User: Here are the two sequences.
Target, a Streptomyces acyl carrier protein: MMTEQDVQAFGAQALASLLKDYFNLPADKLSPTATIEELGLDSLGLMELVVVLEERTGADLNDRLSDISPSDTLEQVAATIESAVVGSSLGEGLG
Starting nanobody: QVQLQESGGGLVQPGGSLRLSCAASGTTSRPLGMGWYRQAPGKERELVASIFGKHMINYAESVEGRFTISRDNVKNTLYLQMNSLKPEDTAMYYCRDERRGSWGQGTQVTVSS

Predicted structure:
């Protein structure tokens, strides 16, 4: 389980590593500007990614990632994930 | 616990159309990813179409251009519009909540002249 600081540091490089290791995506195609569509990552792949992210972060991501689209880049998706995880933590802490 | 109920199957002639529905209930959160699968006699269950969130949609090559997956988040219902049906599409069709791995009981589609 990642700590809050590890969660807040989640970025495009961490996402690329996860995609390489868990999804066997070629490292040379995992640039920050590559789109989800260009990487060949489909709806089932994204659902598997969500499950892995929930396991690693301990966060409940629910519908927080529902706006991800095929045209989003890897860095945009990483920012969306970071925002979703931070929002979950801040909501609990500010409550 | 998610409960899934498929409907809309039936007997149809080649070239016909059917619309399948999958009502989801009994959940504390909406399923983020859902899919339609099918299983013909003697074959393994195969993916037909899947949807993640609002924008990520994928189809099996064999149905692309003929089938359309969609969802109504207000009714919590998943749809599969099947056009230009072929005998090869004959199968039991299942919906699935991909996060939880939950299956519906299935609805039979039979395409026969």
């Amino acid at each position: 389980m990642m700590t809050e600081q590890d969660v807040q540091a989640f970025g495009a490089q961490a996402l690329a590593s996860l995609l390489k290791d868990y999804f066997n995506l070629p490292a040379d195609k995992l640039s920050p500007t590559a789109t989800i569509e260009e990487l060949g990552l489909d709806s089932l792949g994204l659902m598997e990614l969500v499950v892995v992210l929930e396991e690693r972060t301990g966060a409940d991501l629910n519908d927080r990632l529902s706006d991800i689209s095929p045209s989003d880049t890897l860095e945009q998706v990483a920012a969306t994930i970071e925002s979703a995880v931070v929002g979950s933590s801040l909501g609990e802490g500010l409550g | 616990q998610v409960q899934l109920q498929e409907s809309g199957g039936g007997l149809v002639q080649p070239g016909g159309s059917l619309r399948l529905s999958c009502a989801a209930s009994g959940t504390t959160s909406r399923p983020l990813g859902m899919g339609w699968y099918r299983q013909a006699p003697g074959k393994e269950r195969e993916l037909v179409a899947s949807i993640f969130g609002k924008h990520m949609i994928n189809y099996a090559e064999s149905v692309e251009g003929r089938f359309t997956i969609s969802r109504d988040n207000v009714k919590n219902t998943l749809y599969l519009q099947m056009n230009s049906l072929k005998p090869e599409d004959t199968a039991m069709y299942y919906c699935r909540d991909e996060r939880r791995g939950s299956w519906g009981q299935g609805t039979q589609v039979t395409v026969s002249s």
Where do they meet?

Expert: The site spans the target's helical stretch from S43 to E54 and loop residues D42 and D60 to P70. Numbering is sequential along each chain, not an antibody scheme. Every effect comes from comparing modelled complexes, so structures and outcomes alike are computed rather than measured. Each design mutates the template, the best nanobody so far.

User: Take G to D at position 33 and S to Q at position 50. G33 grazes target M47, while S50 hydrogen-bonds to target S43 and touches L44. Would this swap improve our hit?

Expert: No, it is predicted to be a large setback, with no reliable pose. Both side chains grow and may crowd the target helix, but their effects can't be separated.

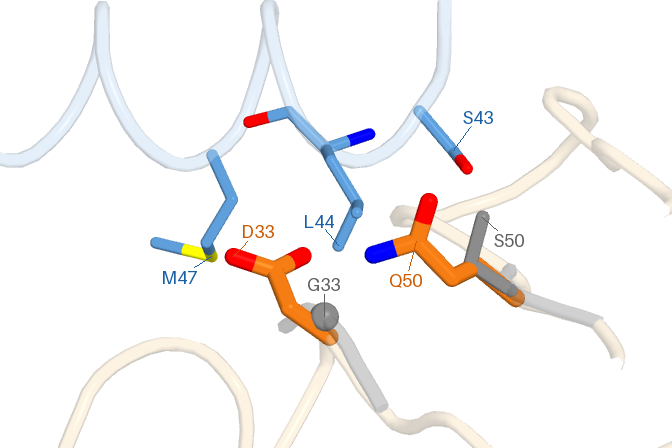
G33D and S50Q overlaid on the template's pose near target S43, L44 and M47, with old side chains gray, new ones orange and target residues blue. Here and below, any dashes link polar atoms that lie close in one sampled model; some don't hold up in repeat predictions, and the text doesn't count them.

User: Try L to R at position 32 and E to A at position 98. L32 rests against target M47, V50 and S66, and E98 against L44. What happens to complex formation?

Expert: It is predicted to be disfavoured, so the template stays. R32 only brushes target N62, and A98 touches M47 instead of L44. Losing leucine's hydrophobic packing is a plausible cause, though either mutation could contribute.

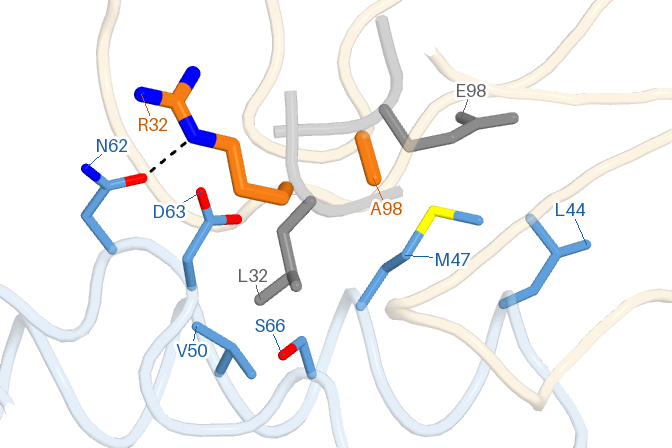
L32R and E98A near target L44, M47, V50, N62 and S66.

User: In CDR2, M56 touches target I36, D42, S43, L46, S69 and P70. Would M to I at position 56 bind better or worse?

Expert: Better, by prediction, and this design becomes the template. I56 gives up target I36 and D42, keeps the rest and adds I68. A shorter, branched hydrophobic side chain probably fits more snugly between target L46 and the loop.

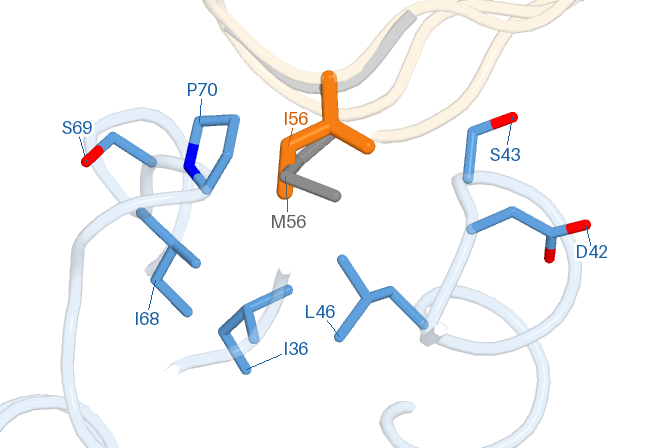
M56I among target S43, L46, I68, S69 and P70.

User: Consider L to H at position 32 and H to Q at position 55. L32 now contacts target M47, V50, N62, L65 and S66, with a backbone hydrogen bond to N62. H55 lies against target D67 and S69. Does this weaken binding?

Expert: Yes, severely in the prediction, and no dependable pose emerges. A polar ring may suit that largely hydrophobic patch poorly, but the loss of H55 could matter too.

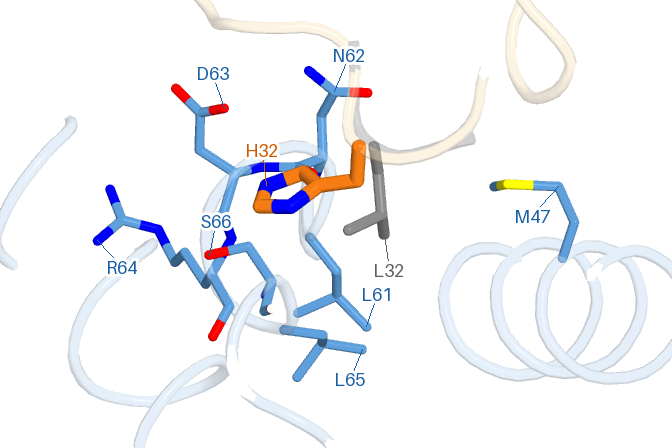
L32H overlaid on the template's pose near target M47, N62, L65 and S66.

User: In CDR3, E98 touches target L44 and M47, while R100 has no lasting contact. With E to V at position 98 and R to T at position 100, would binding stay the same?

Expert: No, it is expected to fall sharply, and the pose becomes uncertain. Two beta-branched residues might reshape CDR3, but the contacts don't settle the cause.

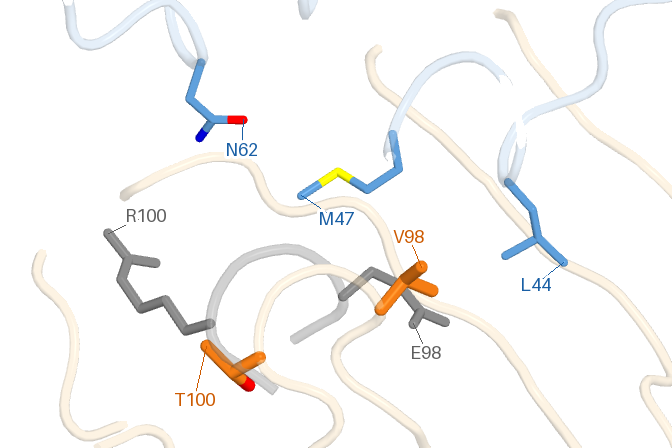
E98V and R100T near target L44, M47 and N62.

User: H55 sits against target D67 and S69. Would H to R at position 55 alone improve on the template?

Expert: No, a major setback is predicted, without a trustworthy pose. Nearby target D67 might seem to invite a positive charge, but histidine's compact ring probably fits this loop better than a long, flexible chain.

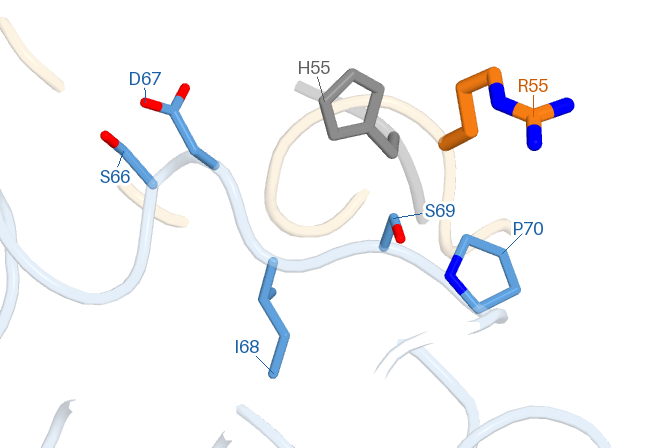
H55R beside target S66 to P70.

User: Take N to D at position 58 and R to K at position 99. N58 touches target D42 and hydrogen-bonds to the backbone and side chain of S43. R99 contacts target M47 and forms a salt bridge with E54. How does complex formation respond?

Expert: It is predicted to be favoured, and both mutations enter the template. D58 and K99 keep those contacts, although D58 puts like charges together at target D42, and binder L32 loses its backbone bond to N62. Aspartate may accept hydrogen bonds from target S43 more strongly, but the contacts don't explain the gain or assign it to either mutation.

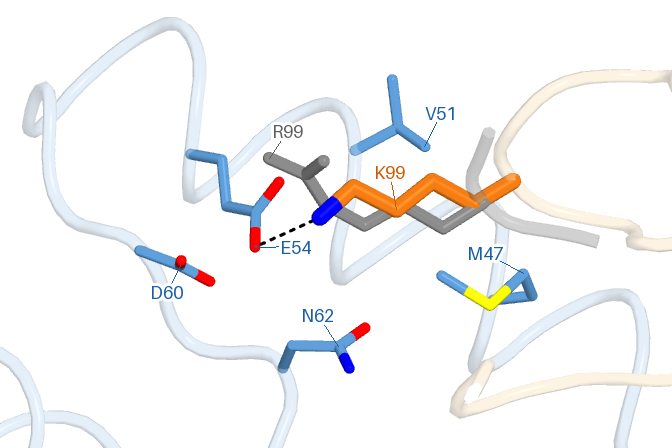
R99K near target M47, V51, E54, D60 and N62.

User: I57 makes no consistent target contact. Would I to K at position 57 bind better or worse?

Expert: Neither; the prediction is about the same, and I57 stays. K57 also makes no lasting contact, so its charge probably has little to act on.

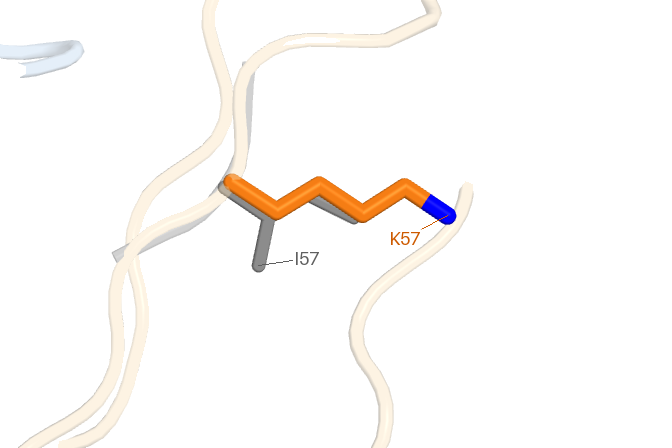
I57K, with no target residue close enough to draw.

User: Try K to R at position 54 and K to L at position 99. K54 touches target S66 and D67, with a backbone hydrogen bond to the first and a salt bridge to the second. K99 touches target M47 and pairs with E54. Is binding weakened?

Expert: Yes, it is predicted to be weaker. R54 keeps both polar links but loses the packing. L99 contacts target M47, V50, V51, E54 and N62, while binder R100 picks up salt bridges to E54 and D60. These extra contacts don't pay off, perhaps because lysine fits better at one or both positions.

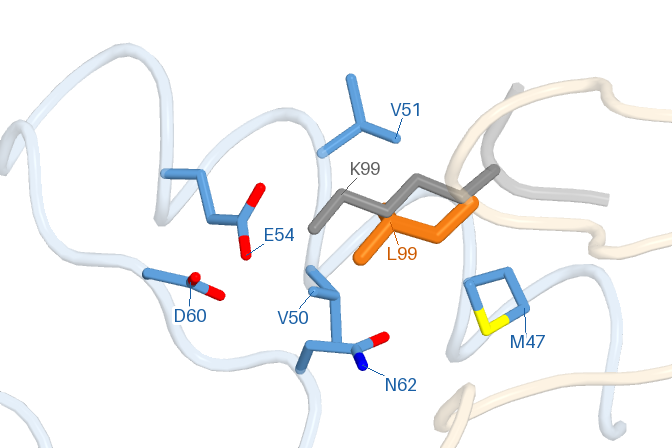
K99L near target M47, V50, V51, E54, D60 and N62.

User: G33 just reaches target M47, and K99 contacts M47 and E54. With G to I at position 33 and K to P at position 99, would binding hold steady?

Expert: No, modelled binding drops steeply. I33 settles against target M47, but P99 hardly reaches it and has no salt bridge. Binder L32 loses target M47, and binder S50 loses L44. Added bulk at 33 may displace the helix, and proline may distort CDR3.

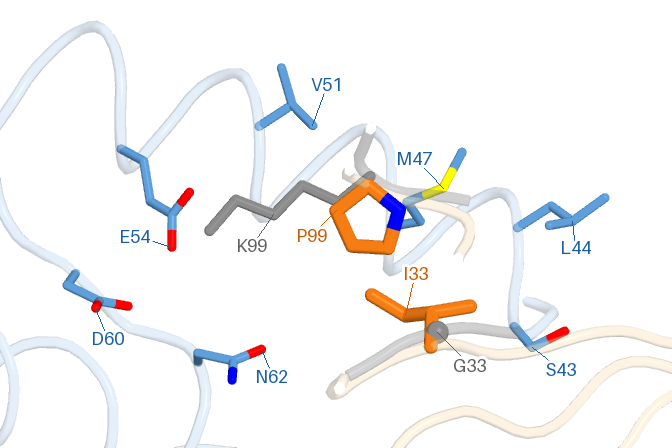
G33I and K99P near target S43, L44, M47 and E54.

User: In CDR1, P31 brushes target N62. Would P to L at position 31 improve our hit?

Expert: No, it is predicted to be a lateral change, so P31 stays. L31 has no stable contact, and binder K54 no longer packs against target S66. Position 31 seems peripheral.

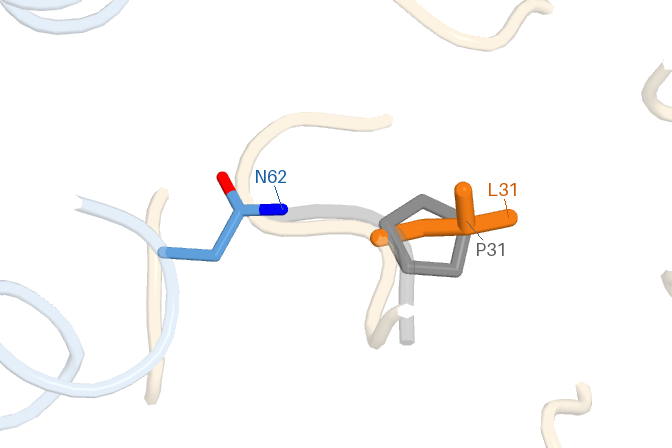
P31L near target N62.

User: F52 nestles against target S43, L46, M47 and V50. What does F to W at position 52 do to complex formation?

Expert: It is predicted to be strongly disfavoured, with no convincing pose. This mostly hydrophobic surface probably has room for a phenyl ring but not the larger indole.

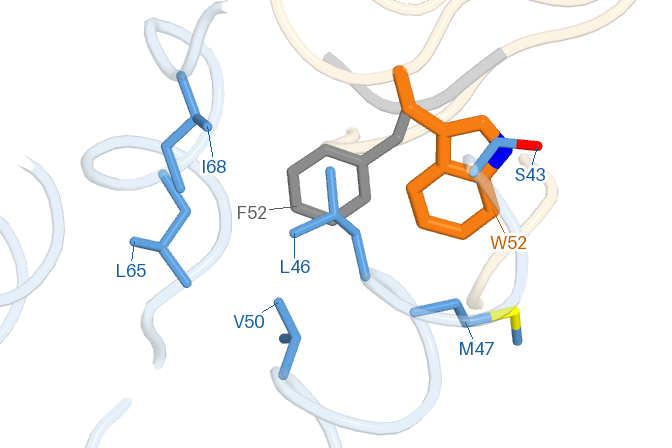
F52W among target S43, L46, M47, V50, L65 and I68.

User: G101 in CDR3 has no regular target contact. Is G to Q at position 101 better or worse?

Expert: Predicted binding is about level, and the template is unchanged. Q101 also stays clear of the target, likely with room to spare.

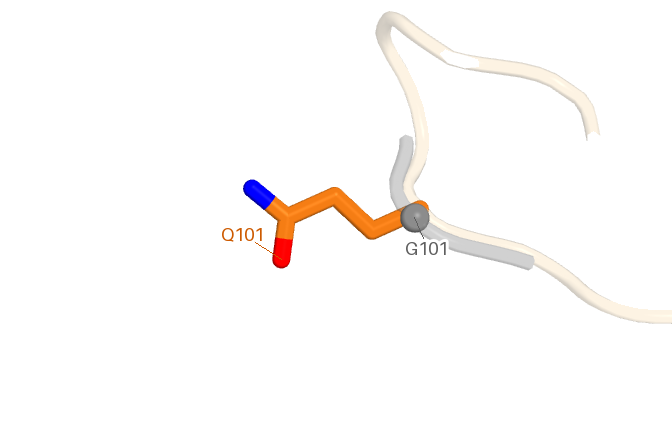
G101Q, with no target residue within drawing range.

User: G33 lightly touches target M47. Does G to N at position 33, by itself, weaken binding?

Expert: Yes, the predicted loss is large, and no reliable pose remains. This isolates position 33. Together with the aspartate and isoleucine designs, it suggests a need for glycine's small size or backbone freedom.

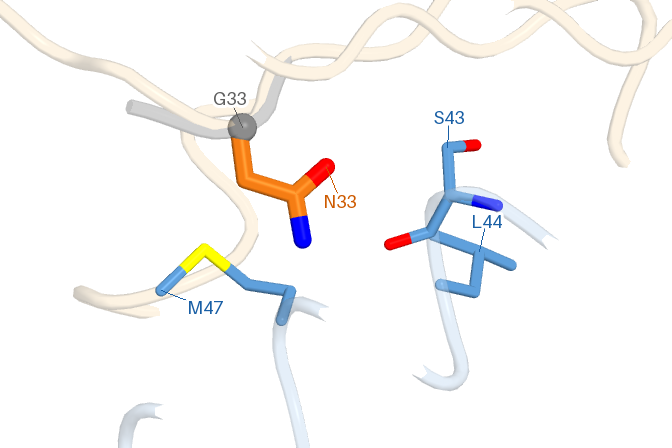
G33N overlaid on the template's pose near target S43, L44 and M47.

User: Consider R to L at position 30 and I to V at position 56. R30's backbone hydrogen-bonds to target N62, and I56 touches target S43, L46, I68, S69 and P70. Would binding remain the same?

Expert: No, it is predicted to increase, making this the template. L30 keeps the backbone bond, and V56 keeps all but target I68. Binder S29 gains a hydrogen bond to target D63 and binder L32 a backbone bond to N62, although L32 loses M47 and binder K54 packs less against D67. CDR1 may sit better on the target loop, but neither mutation can be credited alone.

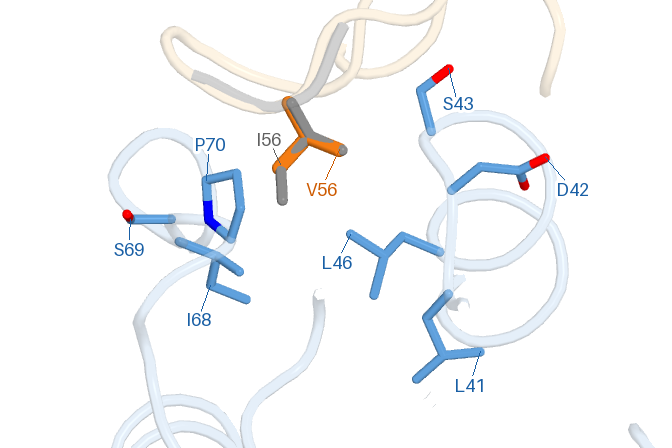
I56V near target S43, L46, I68, S69 and P70.

User: Binder I51 only skims target S43. Would I to Y at position 51 improve on the template?

Expert: No, a large setback is expected, with no dependable pose. So slight a contact doesn't explain it; tyrosine may disturb the nanobody's own packing beneath CDR2.

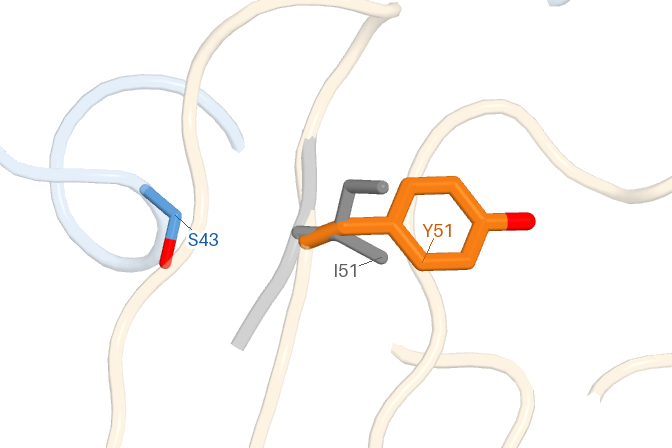
I51Y near target S43.

User: Which design comes out best overall?

Expert: The one carrying R to L at position 30, M to V at position 56, N to D at position 58 and R to K at position 99. It is predicted to bind far better than the start, with a confidently modelled interface.
Final sequence: QVQLQESGGGLVQPGGSLRLSCAASGTTSLPLGMGWYRQAPGKERELVASIFGKHVIDYAESVEGRFTISRDNVKNTLYLQMNSLKPEDTAMYYCRDEKRGSWGQGTQVTVSS

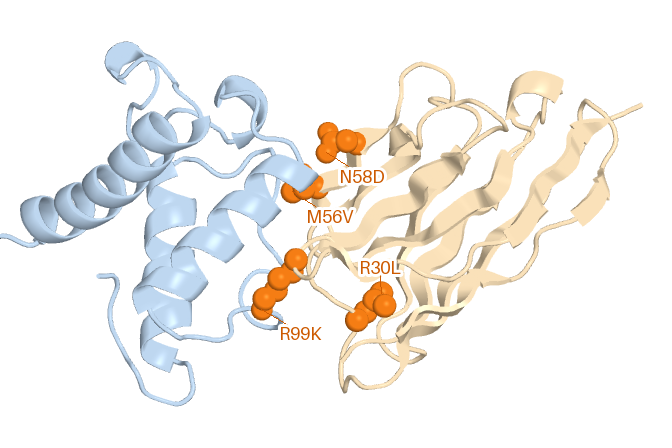
The final complex, with the target pale blue, the binder pale orange and side chains that differ from the start as orange spheres.

User: What does this target want from a binder?

Expert: The predictions favour closely fitted hydrophobic side chains: phenylalanine at 52 against target L46, M47 and V50, leucine at 32 against V50 and L65, and a small branched residue at 56 against L46 and P70.

Around them, binder S50 and D58 hydrogen-bond to target S43, and binder residues 29, 30 and 32 to N62. Binder K54 and K99 pair with target D67 and E54 respectively, while binder H55 lies on the target loop and E98 on L44. Support for several of these rests only on contacts or paired mutations.

The predictions favour keeping glycine at 33 and avoiding tryptophan at 52, tyrosine at 51 and arginine at 55. Binder positions 31, 57 and 101 tolerate the substitutions tried but gain nothing from them.